Researcher: The target is the C-terminal domain of a Streptomyces TetR family regulator: MGVPQGCLVGNTTAELVPQDAEATEVVTRSYRRFTEIVTDALRRAQAAGEVTANSSLEAQAQLLLYIVQGLSLVSRAGLDQSAALAAIDTAADGLRA

The starting design is an 85-residue minibinder: DDDDDDDDDRRRALIELIESGLEEVDNIKPDDAEPAFENLMENAEEARRQDDEQYIELVLKVELIAKILSRIPGNPKVVKAIALF

In silico complex, binder last:
Amino acid sequence: MGVPQGCLVGNTTAELVPQDAEATEVVTRSYRRFTEIVTDALRRAQAAGEVTANSSLEAQAQLLLYIVQGLSLVSRAGLDQSAALAAIDTAADGLRA
Amino acid sequence: DDDDDDDDDRRRALIELIESGLEEVDNIKPDDAEPAFENLMENAEEARRQDDEQYIELVLKVELIAKILSRIPGNPKVVKAIALF
């Protein structure tokens, strides 16, 4: 009935993937689209001198995807907000290191 | 058991919401991105002022978006892509 709290795509993954083919297709497409969008944005930022290339831009986009999913999943347990914010800072700093 | 109809309704709702979100990400216009992010920020600040713990995910998403946008300014699809999740 209601939409679950937390990450819509992540909850669908945990509940229906891989046994539900329709859910698996839409979730896989969502992950791919996220990575494409973020990789493209990072590429433009690198060309503008805003982002350093410590690792492949695709790998950094994948890392951001995992961070988004982890924050959404773990936040359902009522995690320490200041610790989560520190983790976000660490991830953002990685884009420059 | 007795929850079979609820499970099927939940399944369809999840898939439909994800499809709708993907369409929204592909169709977002540059003019719409800044207002969308500002609305997320305002909602998160209001939830924090009201001590509404159920919106901690919203606060964390806004903070993540803000931190990333400081490095990748002005990208409307990034805002929507993160918000989809």

What is the site like?

Modeller: It is mostly helical, with nonpolar target residues such as L8, V9, F34 and V68 bordered by charged ones. All structures and effects here come from comparing computed models, and none is measured. Each step mutates the best binder so far, called the reference.

Researcher: Can I order I82M with F85A without losing binding?

Modeller: No, predicted binding drops. The binder's terminal F85 nestles among target residues including Y31, F34 and V68, whereas alanine reaches only F34. In helix 4, methionine keeps isoleucine's contact with target F34. The lost ring is a plausible cause, though not isolated.

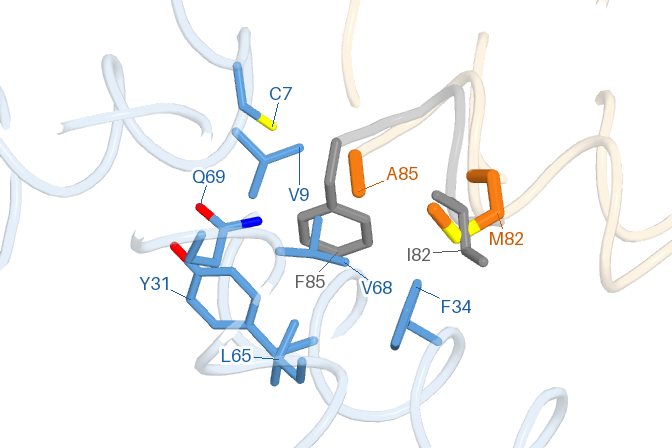
F85A and I82M near target Y31, F34 and V68, with old side chains gray, new ones orange and target residues blue. These views use one predicted model apiece and draw its polar contacts as dashes; only those that persist from model to model count as bonds in the text.

Researcher: Is binding gained or reduced with I18V, E19K and L84K?

Modeller: Greatly reduced, in a prediction that gives no reliable placement. In the reference's helix 1, I18 rests on target L8, V9, T12 and V26, and E19 pairs with target R29. Valine may underfill that patch, while the lysines could repel R29 and bring charge near L8 and V9.

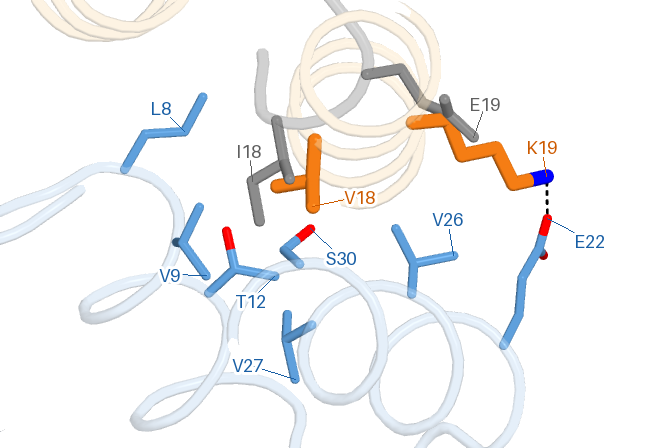
I18V and E19K near target L8, V9, T12 and V26.

Researcher: Should I prioritize E57R with R71V?

Modeller: No particular reason; predicted binding is about unchanged. Both sit in helix 3. Binder R57 hydrogen-bonds to the target G6 backbone but approaches positive target R76. V71 gives up a salt bridge to target D93 but removes a like charge beside target R96. These effects may cancel.

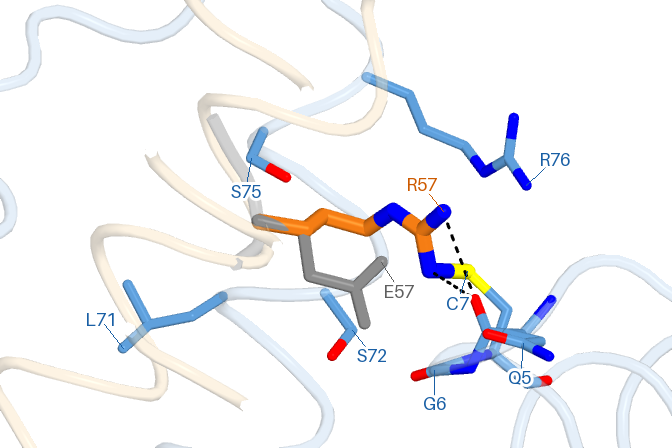
E57R near target G6, S72 and R76.

Researcher: Where does I18L with L22F stand?

Modeller: Behind the reference in predicted binding, with its docking uncertain. Binder L22, in helix 1, lies against target S30 and R33, where a ring may not fit. Leucine's different branching could also suit position 18 poorly.

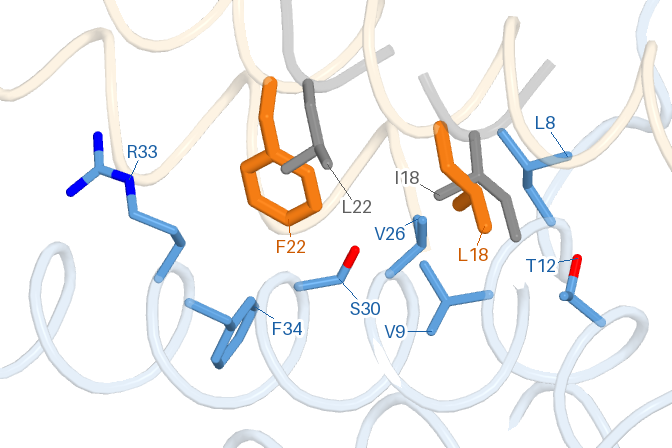
I18L and L22F near target V9, V26, S30 and R33.

Researcher: Can I safely order L22Y, N75Q and I82W?

Modeller: No, binding is expected to drop sharply, and no dependable complex emerges. The binder's loop residue N75 only grazes the target, but L22 and I82 already sit against target R33 and F34 respectively, so large rings may crowd them.

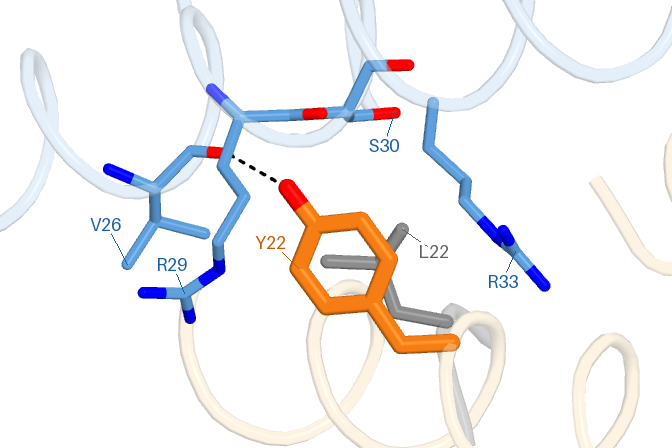
L22Y near target R29, S30 and R33.

Researcher: Do I18M, R71I, V79I and F85Q gain or reduce binding?

Modeller: They gain predicted binding and become the reference. Flexible M18 keeps isoleucine's contacts and reaches target V27. I71 lies against target A92, L95 and R96 without repelling that arginine. Q85 trades some packing for hydrogen bonds to target S30 and Q69, while position 79 has no consistent contact. No single mutation can take the credit.

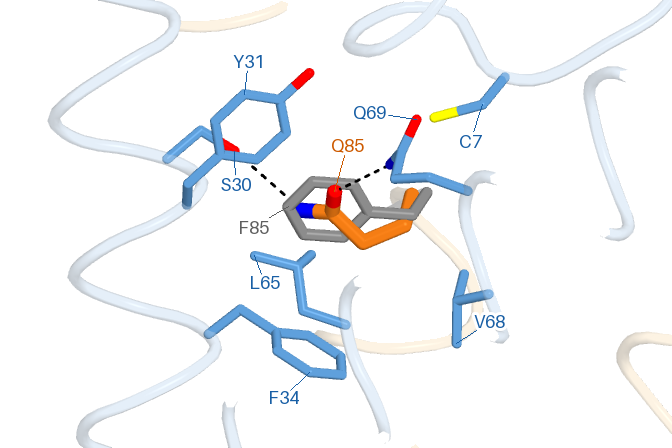
F85Q near target S30, F34 and Q69.

Researcher: Should I prioritize R11L, M18F and P73N?

Modeller: No, predicted binding falls steeply, leaving no trustworthy arrangement. Leucine cannot keep binder R11's salt bridges from helix 1 to target D20 and E22, and phenylalanine may overfill methionine's space. The binder's loop residue P73 has little contact to lose.

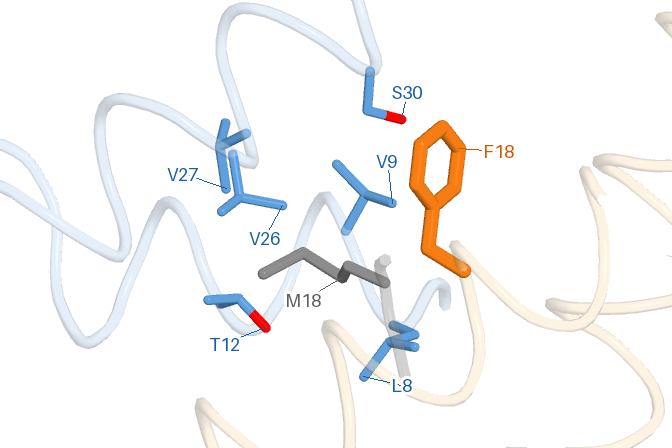
M18F laid onto the earlier design's pose, near target L8, V26 and V27.

Researcher: Where do E53T, E57Y and Q85S leave us?

Modeller: About level with the reference in predicted binding. Binder position 53, in helix 3, has no stable contact, and Y57 still touches target G6. S85 loses glutamine's hydrogen bonds but makes a backbone bond to target L8, which may compensate.

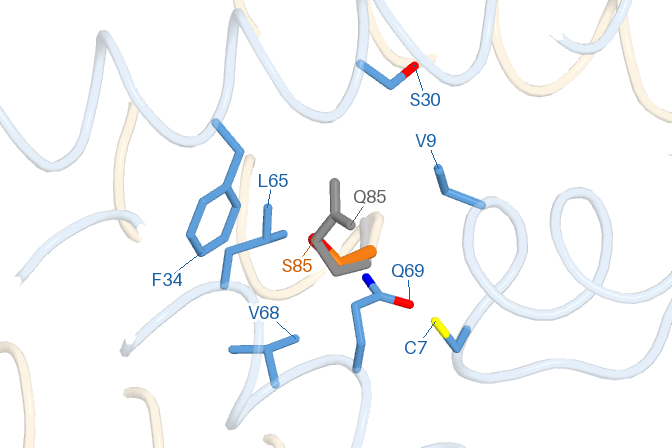
Q85S near target S30, F34 and Q69.

Researcher: Can I order L14R with E53P without losing binding?

Modeller: Yes, predicted binding holds steady, and the reference stays. In helix 1, R14 forms a salt bridge to target E15 as binder R10 loses its own, suggesting a mere exchange of partners. Binder P53 stays off the interface.

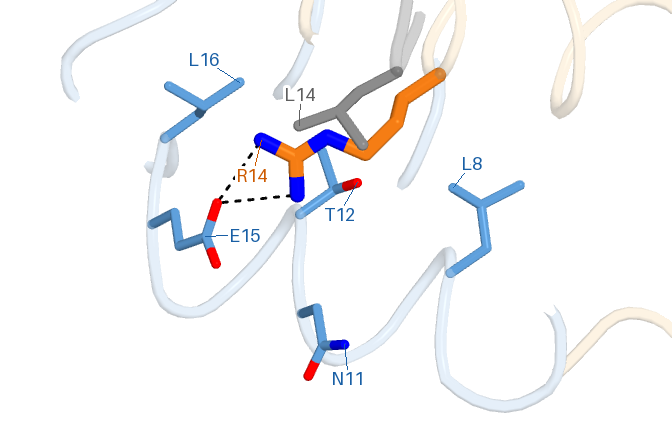
L14R near target L8 and E15.

Researcher: Is binding gained or reduced with I56S, I71Y, I82V and Q85R?

Modeller: Predicted binding is greatly reduced, and the placement is unresolved. Binder I56, in helix 3, is peripheral. Tyrosine may crowd target L95, valine may loosen contact with target F34, and arginine would bring charge into a largely nonpolar pocket.

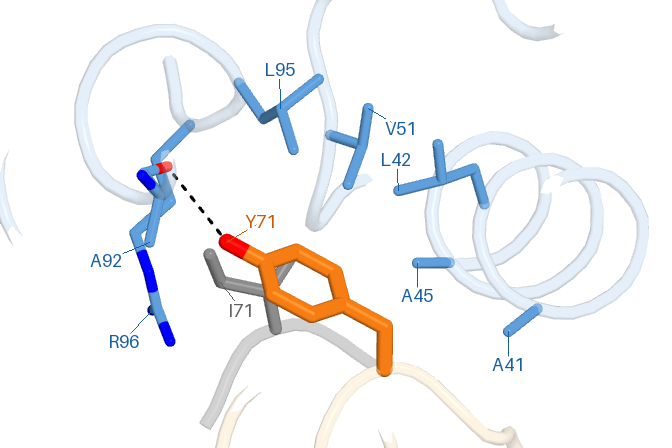
I71Y near target A92, L95 and R96.

Researcher: Do M18L, E53P and K61M deserve priority?

Modeller: No, predicted binding falls heavily, with no reliable geometry to explain it. E53P is tolerated alongside L14R, so suspicion falls on reshaping binder M18 or removing the charge of K61, which skims target S72 from helix 3.

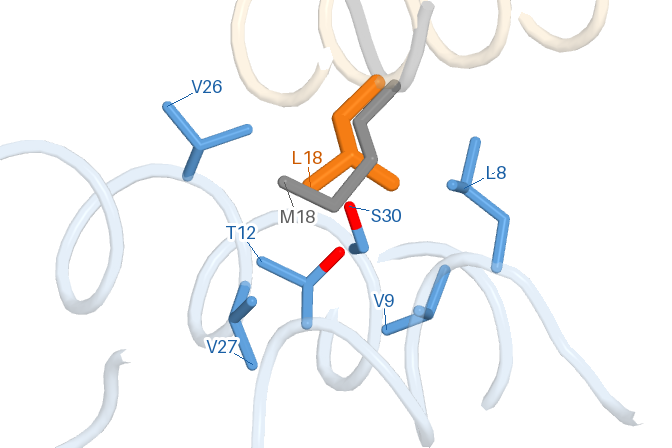
M18L near target V9, V26 and V27.

Researcher: How does R12V with L14I compare with the reference?

Modeller: About level in predicted binding. Binder I14 settles against target L8 and T12 without evident benefit, and position 12, also in helix 1, has no lasting contact either way.

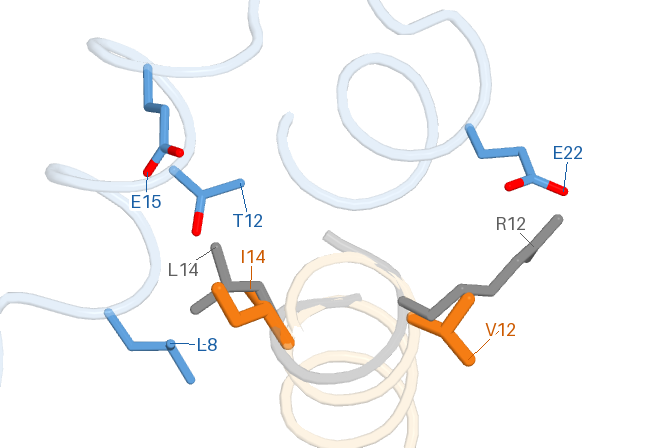
L14I and R12V near target L8, T12 and E15.

Researcher: Can I order E57R with N75E without worry?

Modeller: Yes, binding is predicted to improve, and this becomes the reference. E75 turns a glancing loop contact into a salt bridge with target R44 and packing on target A41. R57 touches target C7 but sits near positive target R76. Since E57R brings no gain alongside R71V, the new bridge is the likelier explanation.

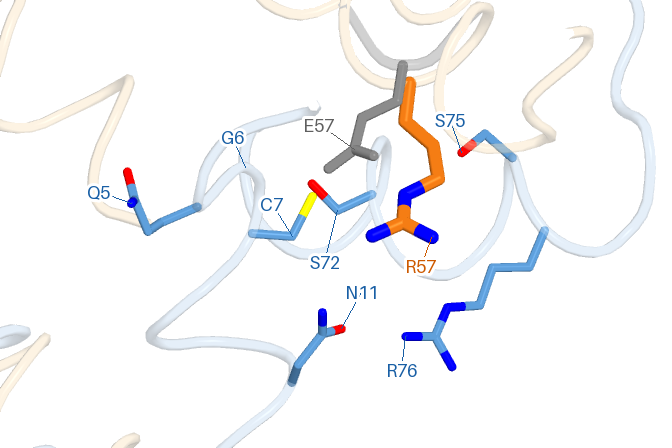
E57R near target C7 and R76.

Researcher: Do L60T, I71R and I72L gain or reduce binding?

Modeller: They greatly reduce it in the prediction. In helix 3, smaller, polar T60 loses leucine's contacts with target A84 and L85, touching L79 instead. R71 loses target L95 and restores a like charge beside R96. Loop residue 72 switches from target A45 to L42. Poorer packing and repulsion may both contribute.

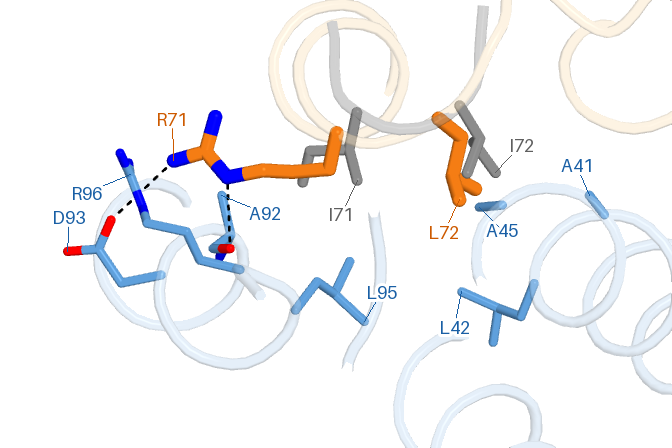
I71R and I72L near target L42, L95 and R96.

Researcher: Should I prioritize R11K, A47M, R57H and E75M?

Modeller: No, expected binding falls sharply, and the binder finds no convincing position. M75 cannot form the bridge to target R44, K11 may engage target D20 and E22 less well, and H57 may miss target C7. Binder A47, in helix 2, has no regular target partner.

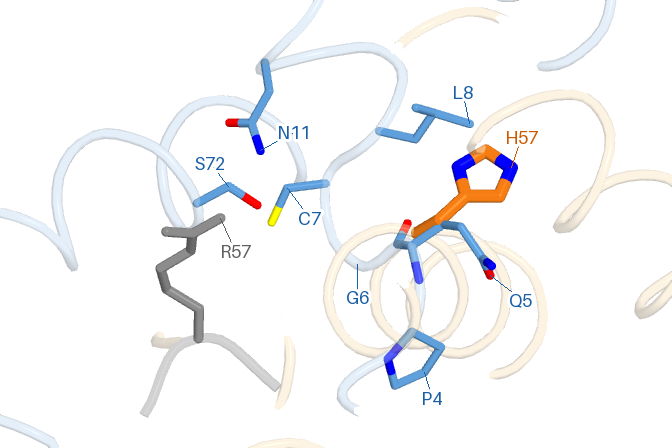
R57H laid onto the earlier design's pose, near target C7, N11 and S72.

Researcher: Where does the E19K, E63D, I82P variant stand?

Modeller: Far behind in predicted binding, without a credible complex. Lysine again reverses the charge facing target R29. The shorter aspartate in helix 3 may miss target L85, and proline may distort helix 4 beside target F34.

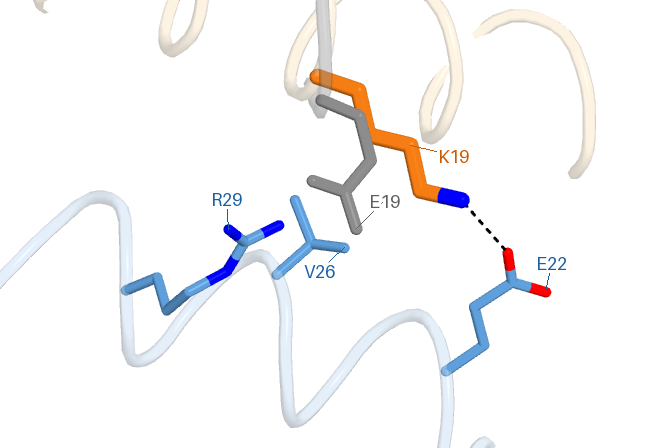
E19K near target E22, V26 and R29.

Researcher: Can I order L14M, M18L and I82F and keep binding?

Modeller: No, predicted binding drops greatly. M14 gains packing on target L8 and T12, and F82 on target R33 and I37, but L18 loses target V27. The binder also shifts, losing helix 3 contacts with target C7 and L85. Local gains may come at the expense of overall fit.

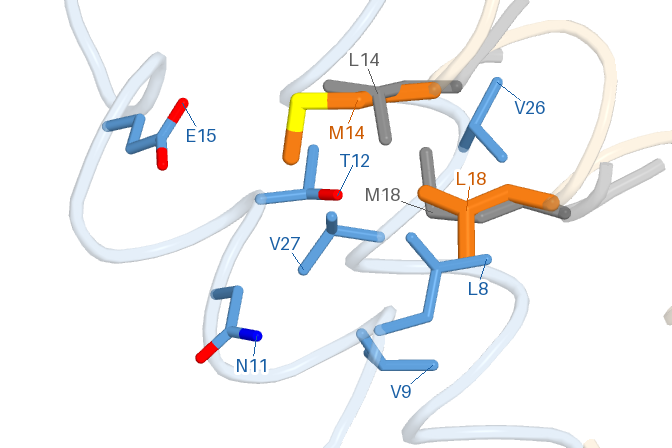
M18L and L14M near target L8, T12 and V27.

Researcher: Is binding gained or reduced with L17R, V59F and I71V?

Modeller: Gained, by prediction, so these are kept. In helix 1, R17 retains contact with target L8 and reaches target V3, hydrogen-bonding to its backbone. V71 still meets target L95 and R96, F59 in helix 3 only brushes the target, and binder R57 gains a hydrogen bond to target N11. The new polar contacts may help, but no mutation is isolated.

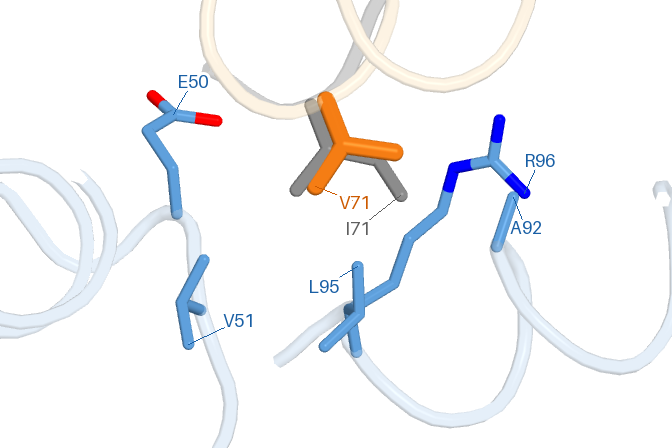
I71V near target A92, L95 and R96.

Researcher: Which design is best overall?

Modeller: That one, with far better predicted binding than the start and a confidently modelled interface. It carries L17R, I18M, E57R, V59F, R71V, N75E, V79I and F85Q: DDDDDDDDDRRRALIERMESGLEEVDNIKPDDAEPAFENLMENAEEARRQDDEQYIRLFLKVELIAKILSVIPGEPKVIKAIALQ

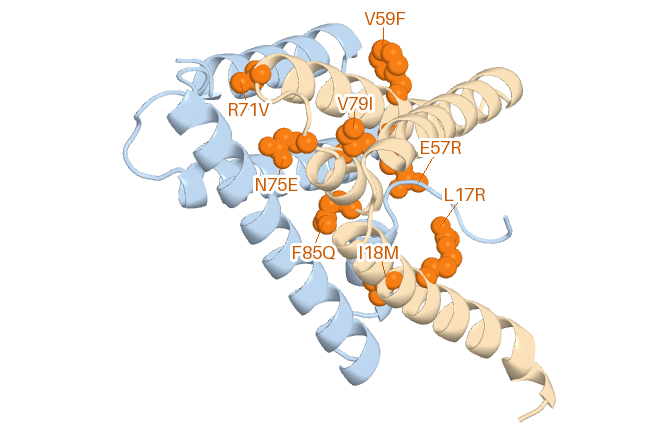
The final complex, with the target pale blue, the binder pale orange and side chains that differ from the start as orange spheres.

Researcher: What does this target want from a binder?

Modeller: The predictions favor closely fitted nonpolar side chains: binder M18 against target V9, V26 and V27, binder L22 and L60 along the helices, I82 against target F34, and valine or isoleucine at 71 beside target L95. At binder position 85, glutamine combines packing with hydrogen bonding to target Q69.

Around these, they favor complementary charges: binder R11 with target D20 and E22, E19 with target R29, and E75 with target R44. Binder R17 and R57 supply further hydrogen bonds.

They disfavor variants with lysine at 19, alanine or arginine at 85, rings at 22, any tested replacement of I82, or leucine, valine or phenylalanine at 18. Because the mutations come in groups, each of these preferences is an inference.